The surface in question is a stretch of helix and its flanking loops near the N-terminus of a bacterial DUF1844 domain-containing protein, and the binder covering it is a nanobody. Every gain, loss and tie below is a computational estimate, as is every structure; nothing is measured.

Target sequence: MPRSLDFATFVLSLATSAQVHLGAIPSPATEEIEKNLPLAGQTIDILGILQEKTKGNLSQQEERLLTSVLYDLRMMFVDAKE

Starting nanobody: QVQLVESGGALVQPGGSLRLSCAASGFSSSLSYMRWYRQAPGKEREWVAYIGPFGIETSYEDSVKGRFTISRDDARNTVYLQMNSLKPEDTAVYYCAKVSYDPGGRIVYSWGQGTQVTVSS

Predicted complex (target, then binder):
Amino acid sequence: MPRSLDFATFVLSLATSAQVHLGAIPSPATEEIEKNLPLAGQTIDILGILQEKTKGNLSQQEERLLTSVLYDLRMMFVDAKE
Amino acid sequence: QVQLVESGGALVQPGGSLRLSCAASGFSSSLSYMRWYRQAPGKEREWVAYIGPFGIETSYEDSVKGRFTISRDDARNTVYLQMNSLKPEDTAVYYCAKVSYDPGGRIVYSWGQGTQVTVSS
Repeated sequence: MPRSLDFATFVLSLATSAQVHLGAIPSPATEEIEKNLPLAGQTIDILGILQEKTKGNLSQQEERLLTSVLYDLRMMFVDAKE
Repeated sequence: QVQLVESGGALVQPGGSLRLSCAASGFSSSLSYMRWYRQAPGKEREWVAYIGPFGIETSYEDSVKGRFTISRDDARNTVYLQMNSLKPEDTAVYYCAKVSYDPGGRIVYSWGQGTQVTVSS
């Protein structure tokens, strides 16, 4: 396995994808801000599923990262619906 | 240190096929937004294909849709461009690029050195 592929970097890659769909950063395909809130919501839900399925199996650092990422993304999602 | 090394460029006849490789080091290509670009003589570099983290999103420039396929081999940390039904207008230096974001959210590219593809009878 590549050394750089671990749980933290996996979570952060999904967080980046959610940020693209929230319109917080430009789409890497078009280089434009392009909101897709249904897809942002689905990506955030995937992270929520990941949190449930990994319960009791994460290091303290991993658990704090995932919790923090979900909190931040969910707050951004609420703000974007306005 | 981010490094991208393209390979597989060759001289091929029209209608032929070729597979380009982009070997990545210093980062995980499976966690990254990766692109292929090409630059024909006397022209500006143009986007060809894009693959997102874990291959979930792919996209192609209109002139190559249905002929080119971008893919990734996670075990080799390598991105591929499969090129079928090649045409003389596909002649170019092909570049692999890693897409990143700076702190202000602007897109930044890391480039490889390129590999020459020539389509000629």

Numbering is sequential along each chain, not by an antibody scheme. Each mutant is built on, and compared with, the best design so far, the incumbent. At first that is the starting nanobody, which cannot be placed reliably on the target.

As far as predicted binding goes, S28T in CDR1 is neutral. Threonine keeps the hydroxyl and adds a methyl group, but neither version docks convincingly, so there are no contacts to compare. The incumbent stays.

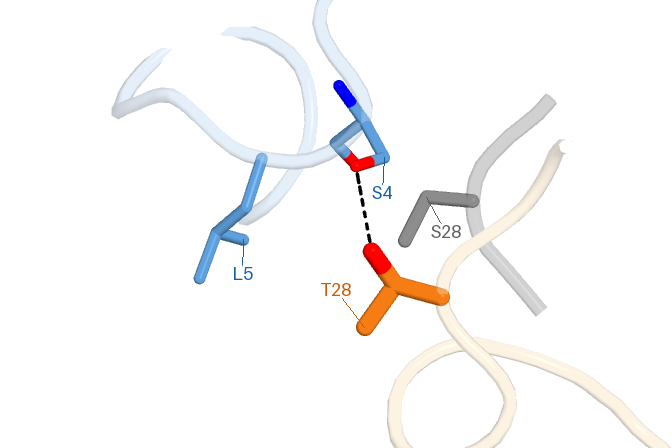
S28T near target S4 and L5, with the old side chain gray, the new one orange and target residues blue. Here and below, any dashes link polar atoms that lie close in one sampled model; some don't hold up in repeat predictions, and the text doesn't count them.

In the mutant with Y33L in CDR1 and Y109H in CDR3, modelled binding is weaker than in the incumbent. Two tyrosines give way to smaller side chains, which may cost useful surface, though no dependable pose confirms it. Both mutations are dropped.

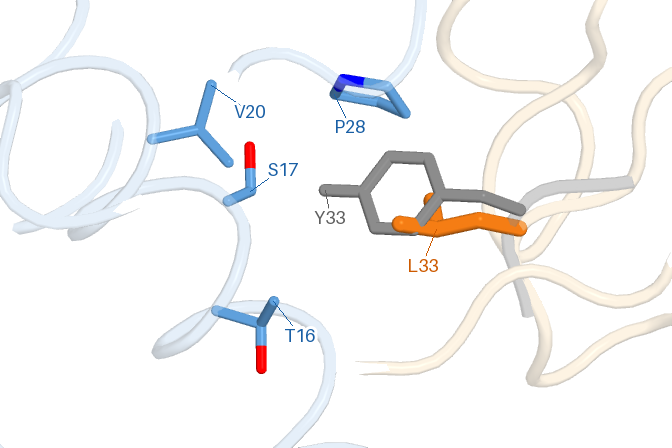
Y33L with target T16, S17, V20 and P28.

Taken alone, F54L in CDR2 is expected to bind about as tightly as the incumbent. The position loses its ring but stays hydrophobic, which might be enough while the docking is uncertain. Phenylalanine remains.

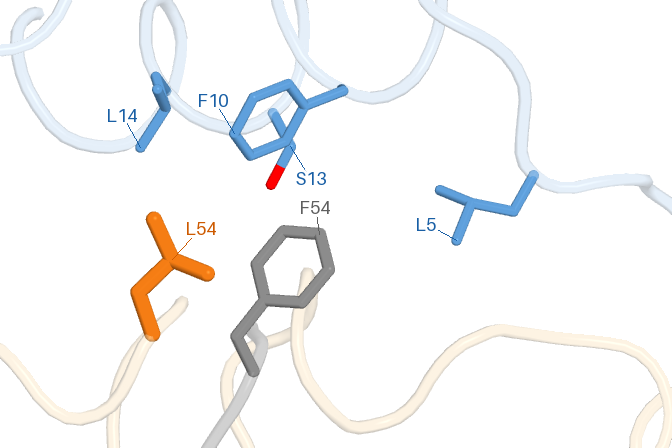
F54L with target L5, F10, S13 and L14.

The binder bearing L31F in CDR1 and Y101A in CDR3 underperforms the incumbent in the prediction. One loop gains a ring while the other loses a ring and a hydroxyl. With no trustworthy pose, neither change can be singled out, and neither is kept.

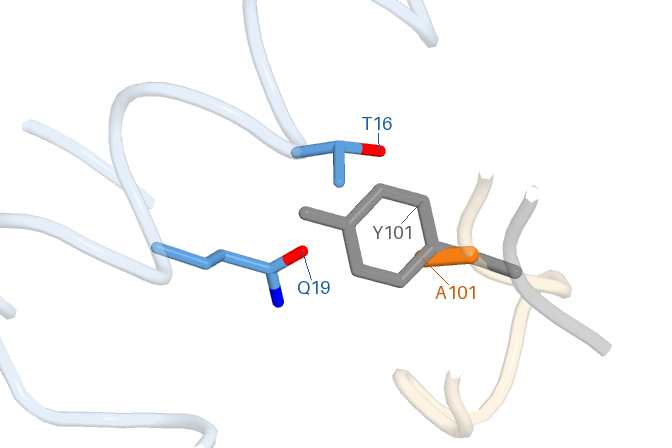
Y101A with target T16 and Q19, the old binder laid onto the new pose.

For computed binding, Y33R together with E57T in CDR2 is detrimental. Adding an arginine and removing a glutamate makes the binder more positive, but the complex is too uncertain to separate charge from shape. The pair is discarded.

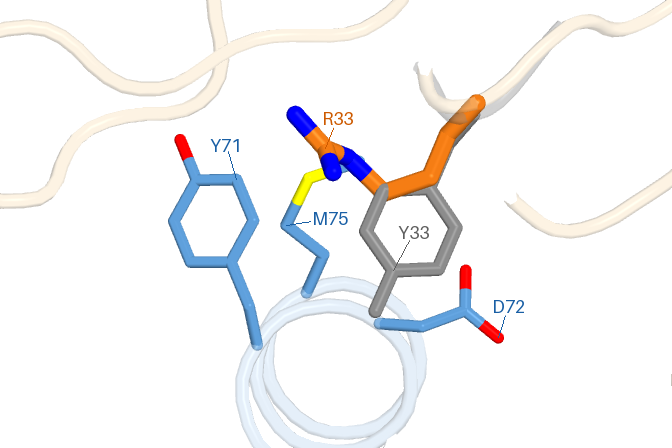
Y33R with target Y71, D72 and M75, the old binder laid onto the new pose.

With F27Q and Y33L, the predicted hold on the target is weaker than the incumbent's. CDR1 loses two aromatic residues, and since an aromatic at the start of this loop often supports its fold, the cost could be partly internal. No reliable contacts settle the matter, and the incumbent stands.

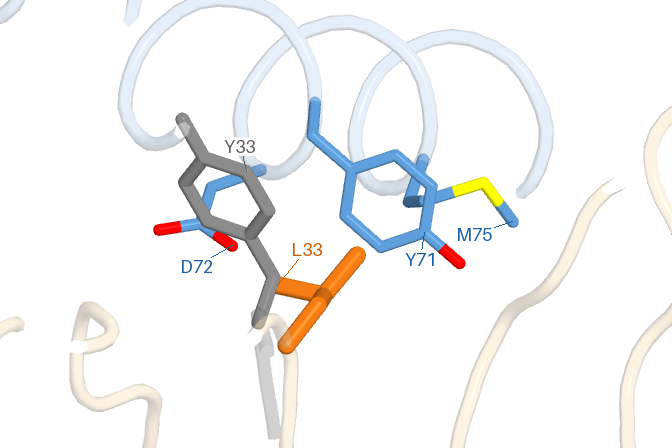
Y33L with target Y71, D72 and M75, the old binder superposed on the new pose.

The L31M and Y101Q mutant is expected to bind less tightly than the incumbent. Both replacements are flexible, and the CDR3 tyrosine is again removed. That is suggestive, but the mutant has no settled placement to explain the loss. It is set aside.

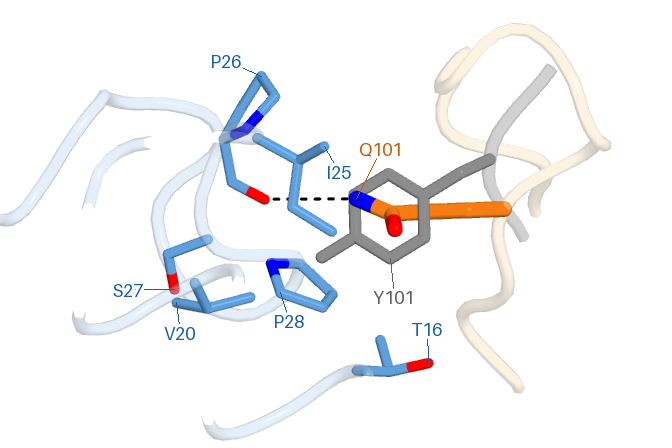
Y101Q with target T16, V20 and I25 through P28.

The binder carrying S28R in CDR1 and G105E in CDR3 falls behind the incumbent in the calculation. Two small residues become long and charged, possibly crowding or reshaping the loops. Docking remains ambiguous, and neither mutation carries forward.

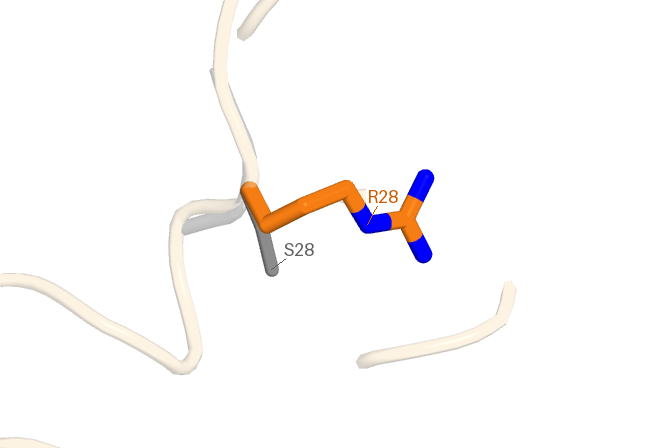
S28R, the old binder laid onto the new pose, with no target residue close enough to draw.

In terms of predicted affinity, Y33I with F54E is harmful. Two rings disappear, one in favor of a carboxylate that would be costly to bury. This is a chemical guess without firm contacts behind it. The incumbent is unchanged.

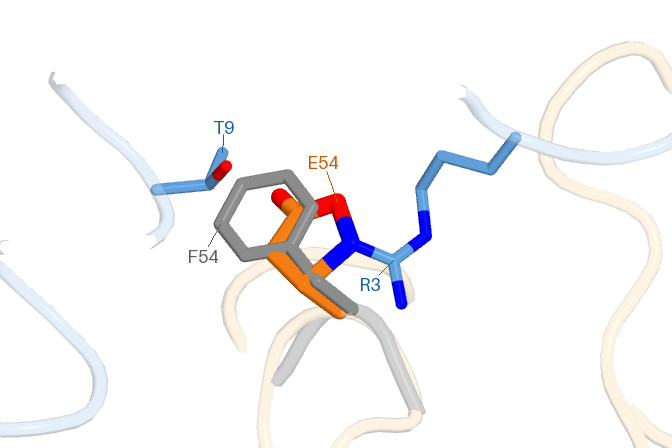
F54E with target R3 and T9, the old binder laid onto the new pose.

In the Y33Q and Y109R mutant, computed binding is weaker than in the incumbent. These tyrosines have now been replaced together in two different ways, both unfavorable, so at least one probably matters. The unresolved pose cannot say which, and both tyrosines stay.

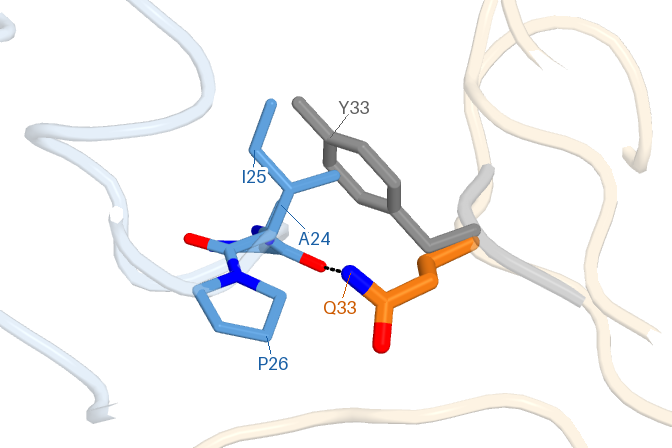
Y33Q with target A24, I25 and P26, the old binder laid onto the new pose.

The F27L and L31S mutant may well bind as tightly as the incumbent, according to the prediction. Neither original side chain seems indispensable at this stage, though a tie between two poorly placed binders says little. The mutations are not adopted.

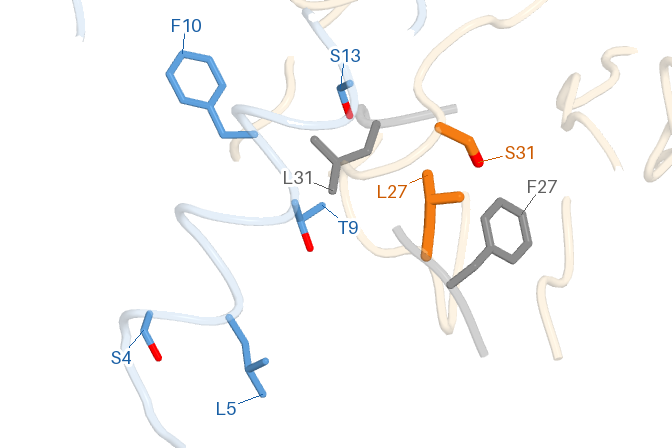
L31S and F27L with target S4, L5, T9, F10 and S13.

The binder bearing S30R in CDR1 is predicted to underperform the incumbent. A bulky cation replaces a small polar residue, but there are no dependable contacts to account for the drop. Serine stays.

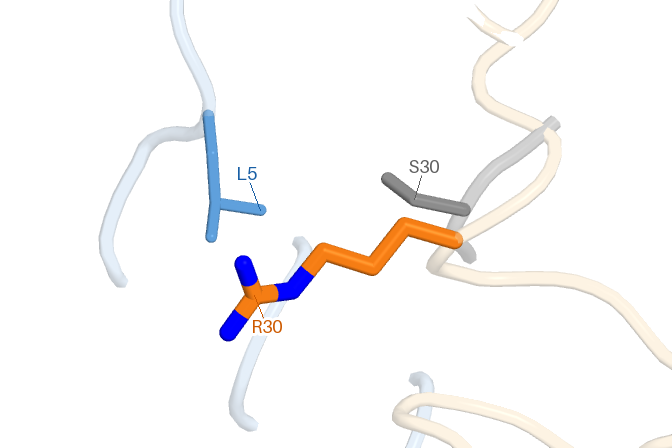
S30R with target L5.

As far as modelled binding goes, L31F combined with I107T in CDR3 is detrimental. Binder position 31 grows while 107 becomes smaller and more polar. Either could be responsible, the placement is still doubtful, and both are dropped.

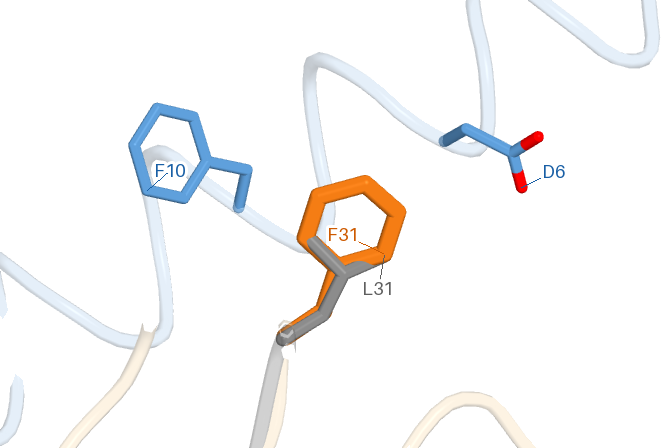
L31F with target D6 and F10, the old binder laid onto the new pose.

With Y33T and E57Q, predicted binding is weaker than in the incumbent, again without a clear pose. Every mutant that replaces binder Y33 has lost ground, which argues for tyrosine there, although each also carries a second mutation. This one is discarded too.

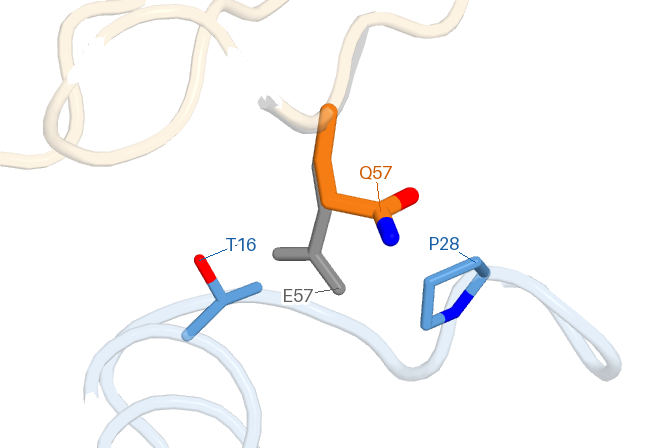
E57Q with target T16 and P28, the old binder laid onto the new pose.

Taken alone, L31I is expected to bind more tightly than the incumbent. The leucine version has no reliable placement, whereas this mutant settles into a defined pose with binder I31 against target L5. The two side chains are the same size, so shape is the likely cause: branching closer to the backbone may fit this hydrophobic spot or steady CDR1. The L31I mutant becomes the incumbent.

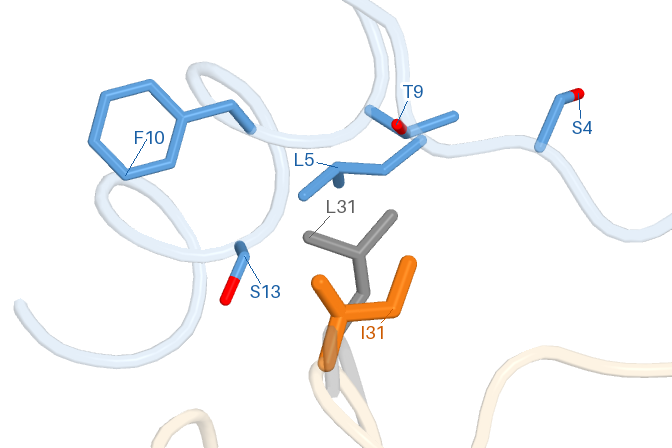
L31I with target S4, L5, T9, F10 and S13.

The binder bearing R35W in CDR1 and Y101V underperforms the incumbent by a wide predicted margin. In the incumbent, R35 forms a salt bridge with target E31, lies against A29 and E31, and hydrogen-bonds to the backbone of P28 and A29. Binder Y101 rests on target T16, I25, P26 and P28 and hydrogen-bonds to the P26 backbone. Tryptophan lacks the charge, valine lacks the reach and the hydroxyl, and the defined pose is lost. The blame cannot be divided, and both mutations are rejected.

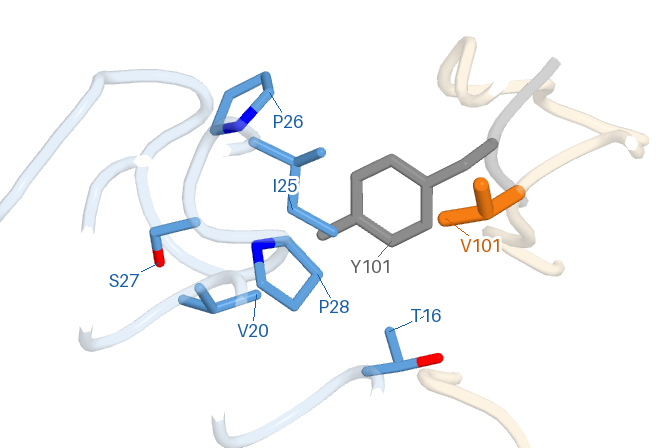
Y101V with target T16, V20 and I25 through P28, the mutant laid onto the earlier design's pose.

For computed binding, G105L is strongly detrimental. Binder G105 only grazes target I25 and P26, yet with leucine the nanobody no longer docks convincingly. There may be no room for a side chain, or the CDR3 turn may need glycine's backbone freedom. Either reading fits the earlier mutant containing G105E. Glycine stays.

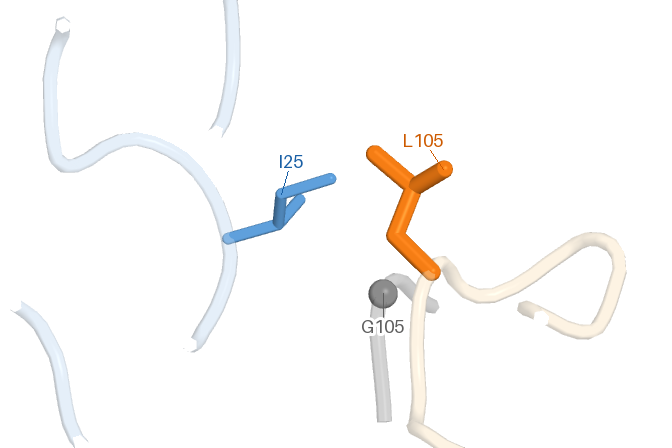
G105L with target I25.

In the mutant with S29F in CDR1 and I107L in CDR3, predicted binding is far stronger than in the incumbent. Binder residue 29 makes no persistent target contact before or after, and L107 leans on target P26 and E31 just as isoleucine does. Some packing even disappears: binder Y33 with target T16, binder R35 with target A29, and binder V99 with target P28. The contacts therefore do not explain the gain. Leucine might fit the target loop better, or phenylalanine might brace CDR1. Both go into the new incumbent.

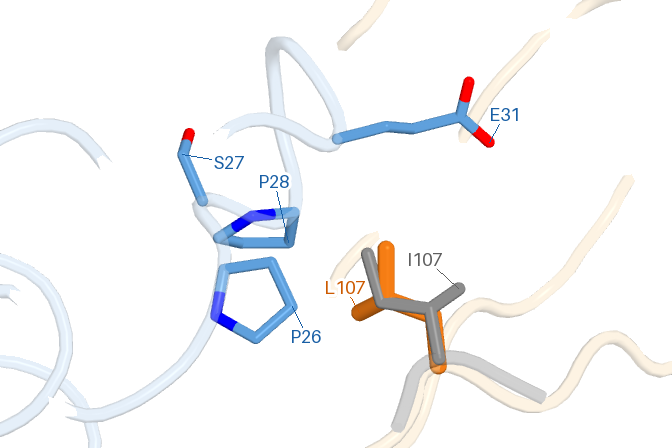
I107L with target P26, S27, P28 and E31.

The mutant combining S28T with V108R in CDR3 is expected to bind more tightly than the incumbent. Binder S28 merely brushes target R3, S4, L5 and T9, while T28 sits against L5 and T9, plausibly through its extra methyl. Binder residue 108 has no lasting target contact either way. S28T alone is neutral in the starting nanobody, so it may help only once the pose is established, or R108 may contribute indirectly. Both are kept.

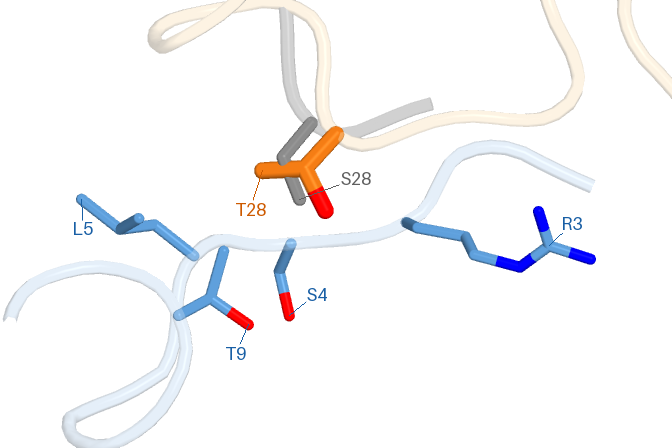
S28T with target R3, S4, L5 and T9.

That mutant is the best of the series. It carries S28T, S29F, L31I, I107L and V108R, has a confidently modelled interface, and is predicted to bind far better than the start.

Final nanobody: QVQLVESGGALVQPGGSLRLSCAASGFTFSISYMRWYRQAPGKEREWVAYIGPFGIETSYEDSVKGRFTISRDDARNTVYLQMNSLKPEDTAVYYCAKVSYDPGGRLRYSWGQGTQVTVSS

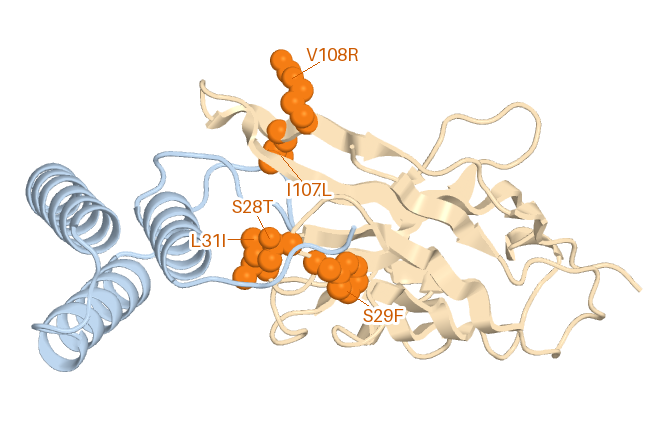
The final complex, with the target pale blue, the binder pale orange and the side chains that differ from the start as orange spheres.

The predictions favor a binder that holds two patches. On the target's N-terminal loop and adjoining helix, they favor compact branched side chains beside a hydrophobic one: binder T28 on target L5 and T9, binder I31 on L5, T9 and S13, and binder F54 on L5 and F10. Of the retained mutations, only L31I shows a benefit by itself.

On the target loop from I25 to E31, they favor tyrosines around a positive charge. Binder Y33 and Y50 cover target P28, with Y50 also reaching A29, while binder Y101 spans target T16, I25 and P26 and hydrogen-bonds to the P26 backbone. Binder R35 hydrogen-bonds to the backbone of target P28 and A29 and pairs with E31. That glutamate also takes a hydrogen bond from binder Y109, and hydrophobic binder L107 lies against it and target P26. Binder F29 and R108 make no steady target contact, but are worth keeping with the mutations they accompany.

The predictions disfavor bulk at binder G105 and arginine at binder position 30. On the less direct evidence of paired mutations, they also disfavor giving up R35 or the tyrosines at 33, 101 and 109.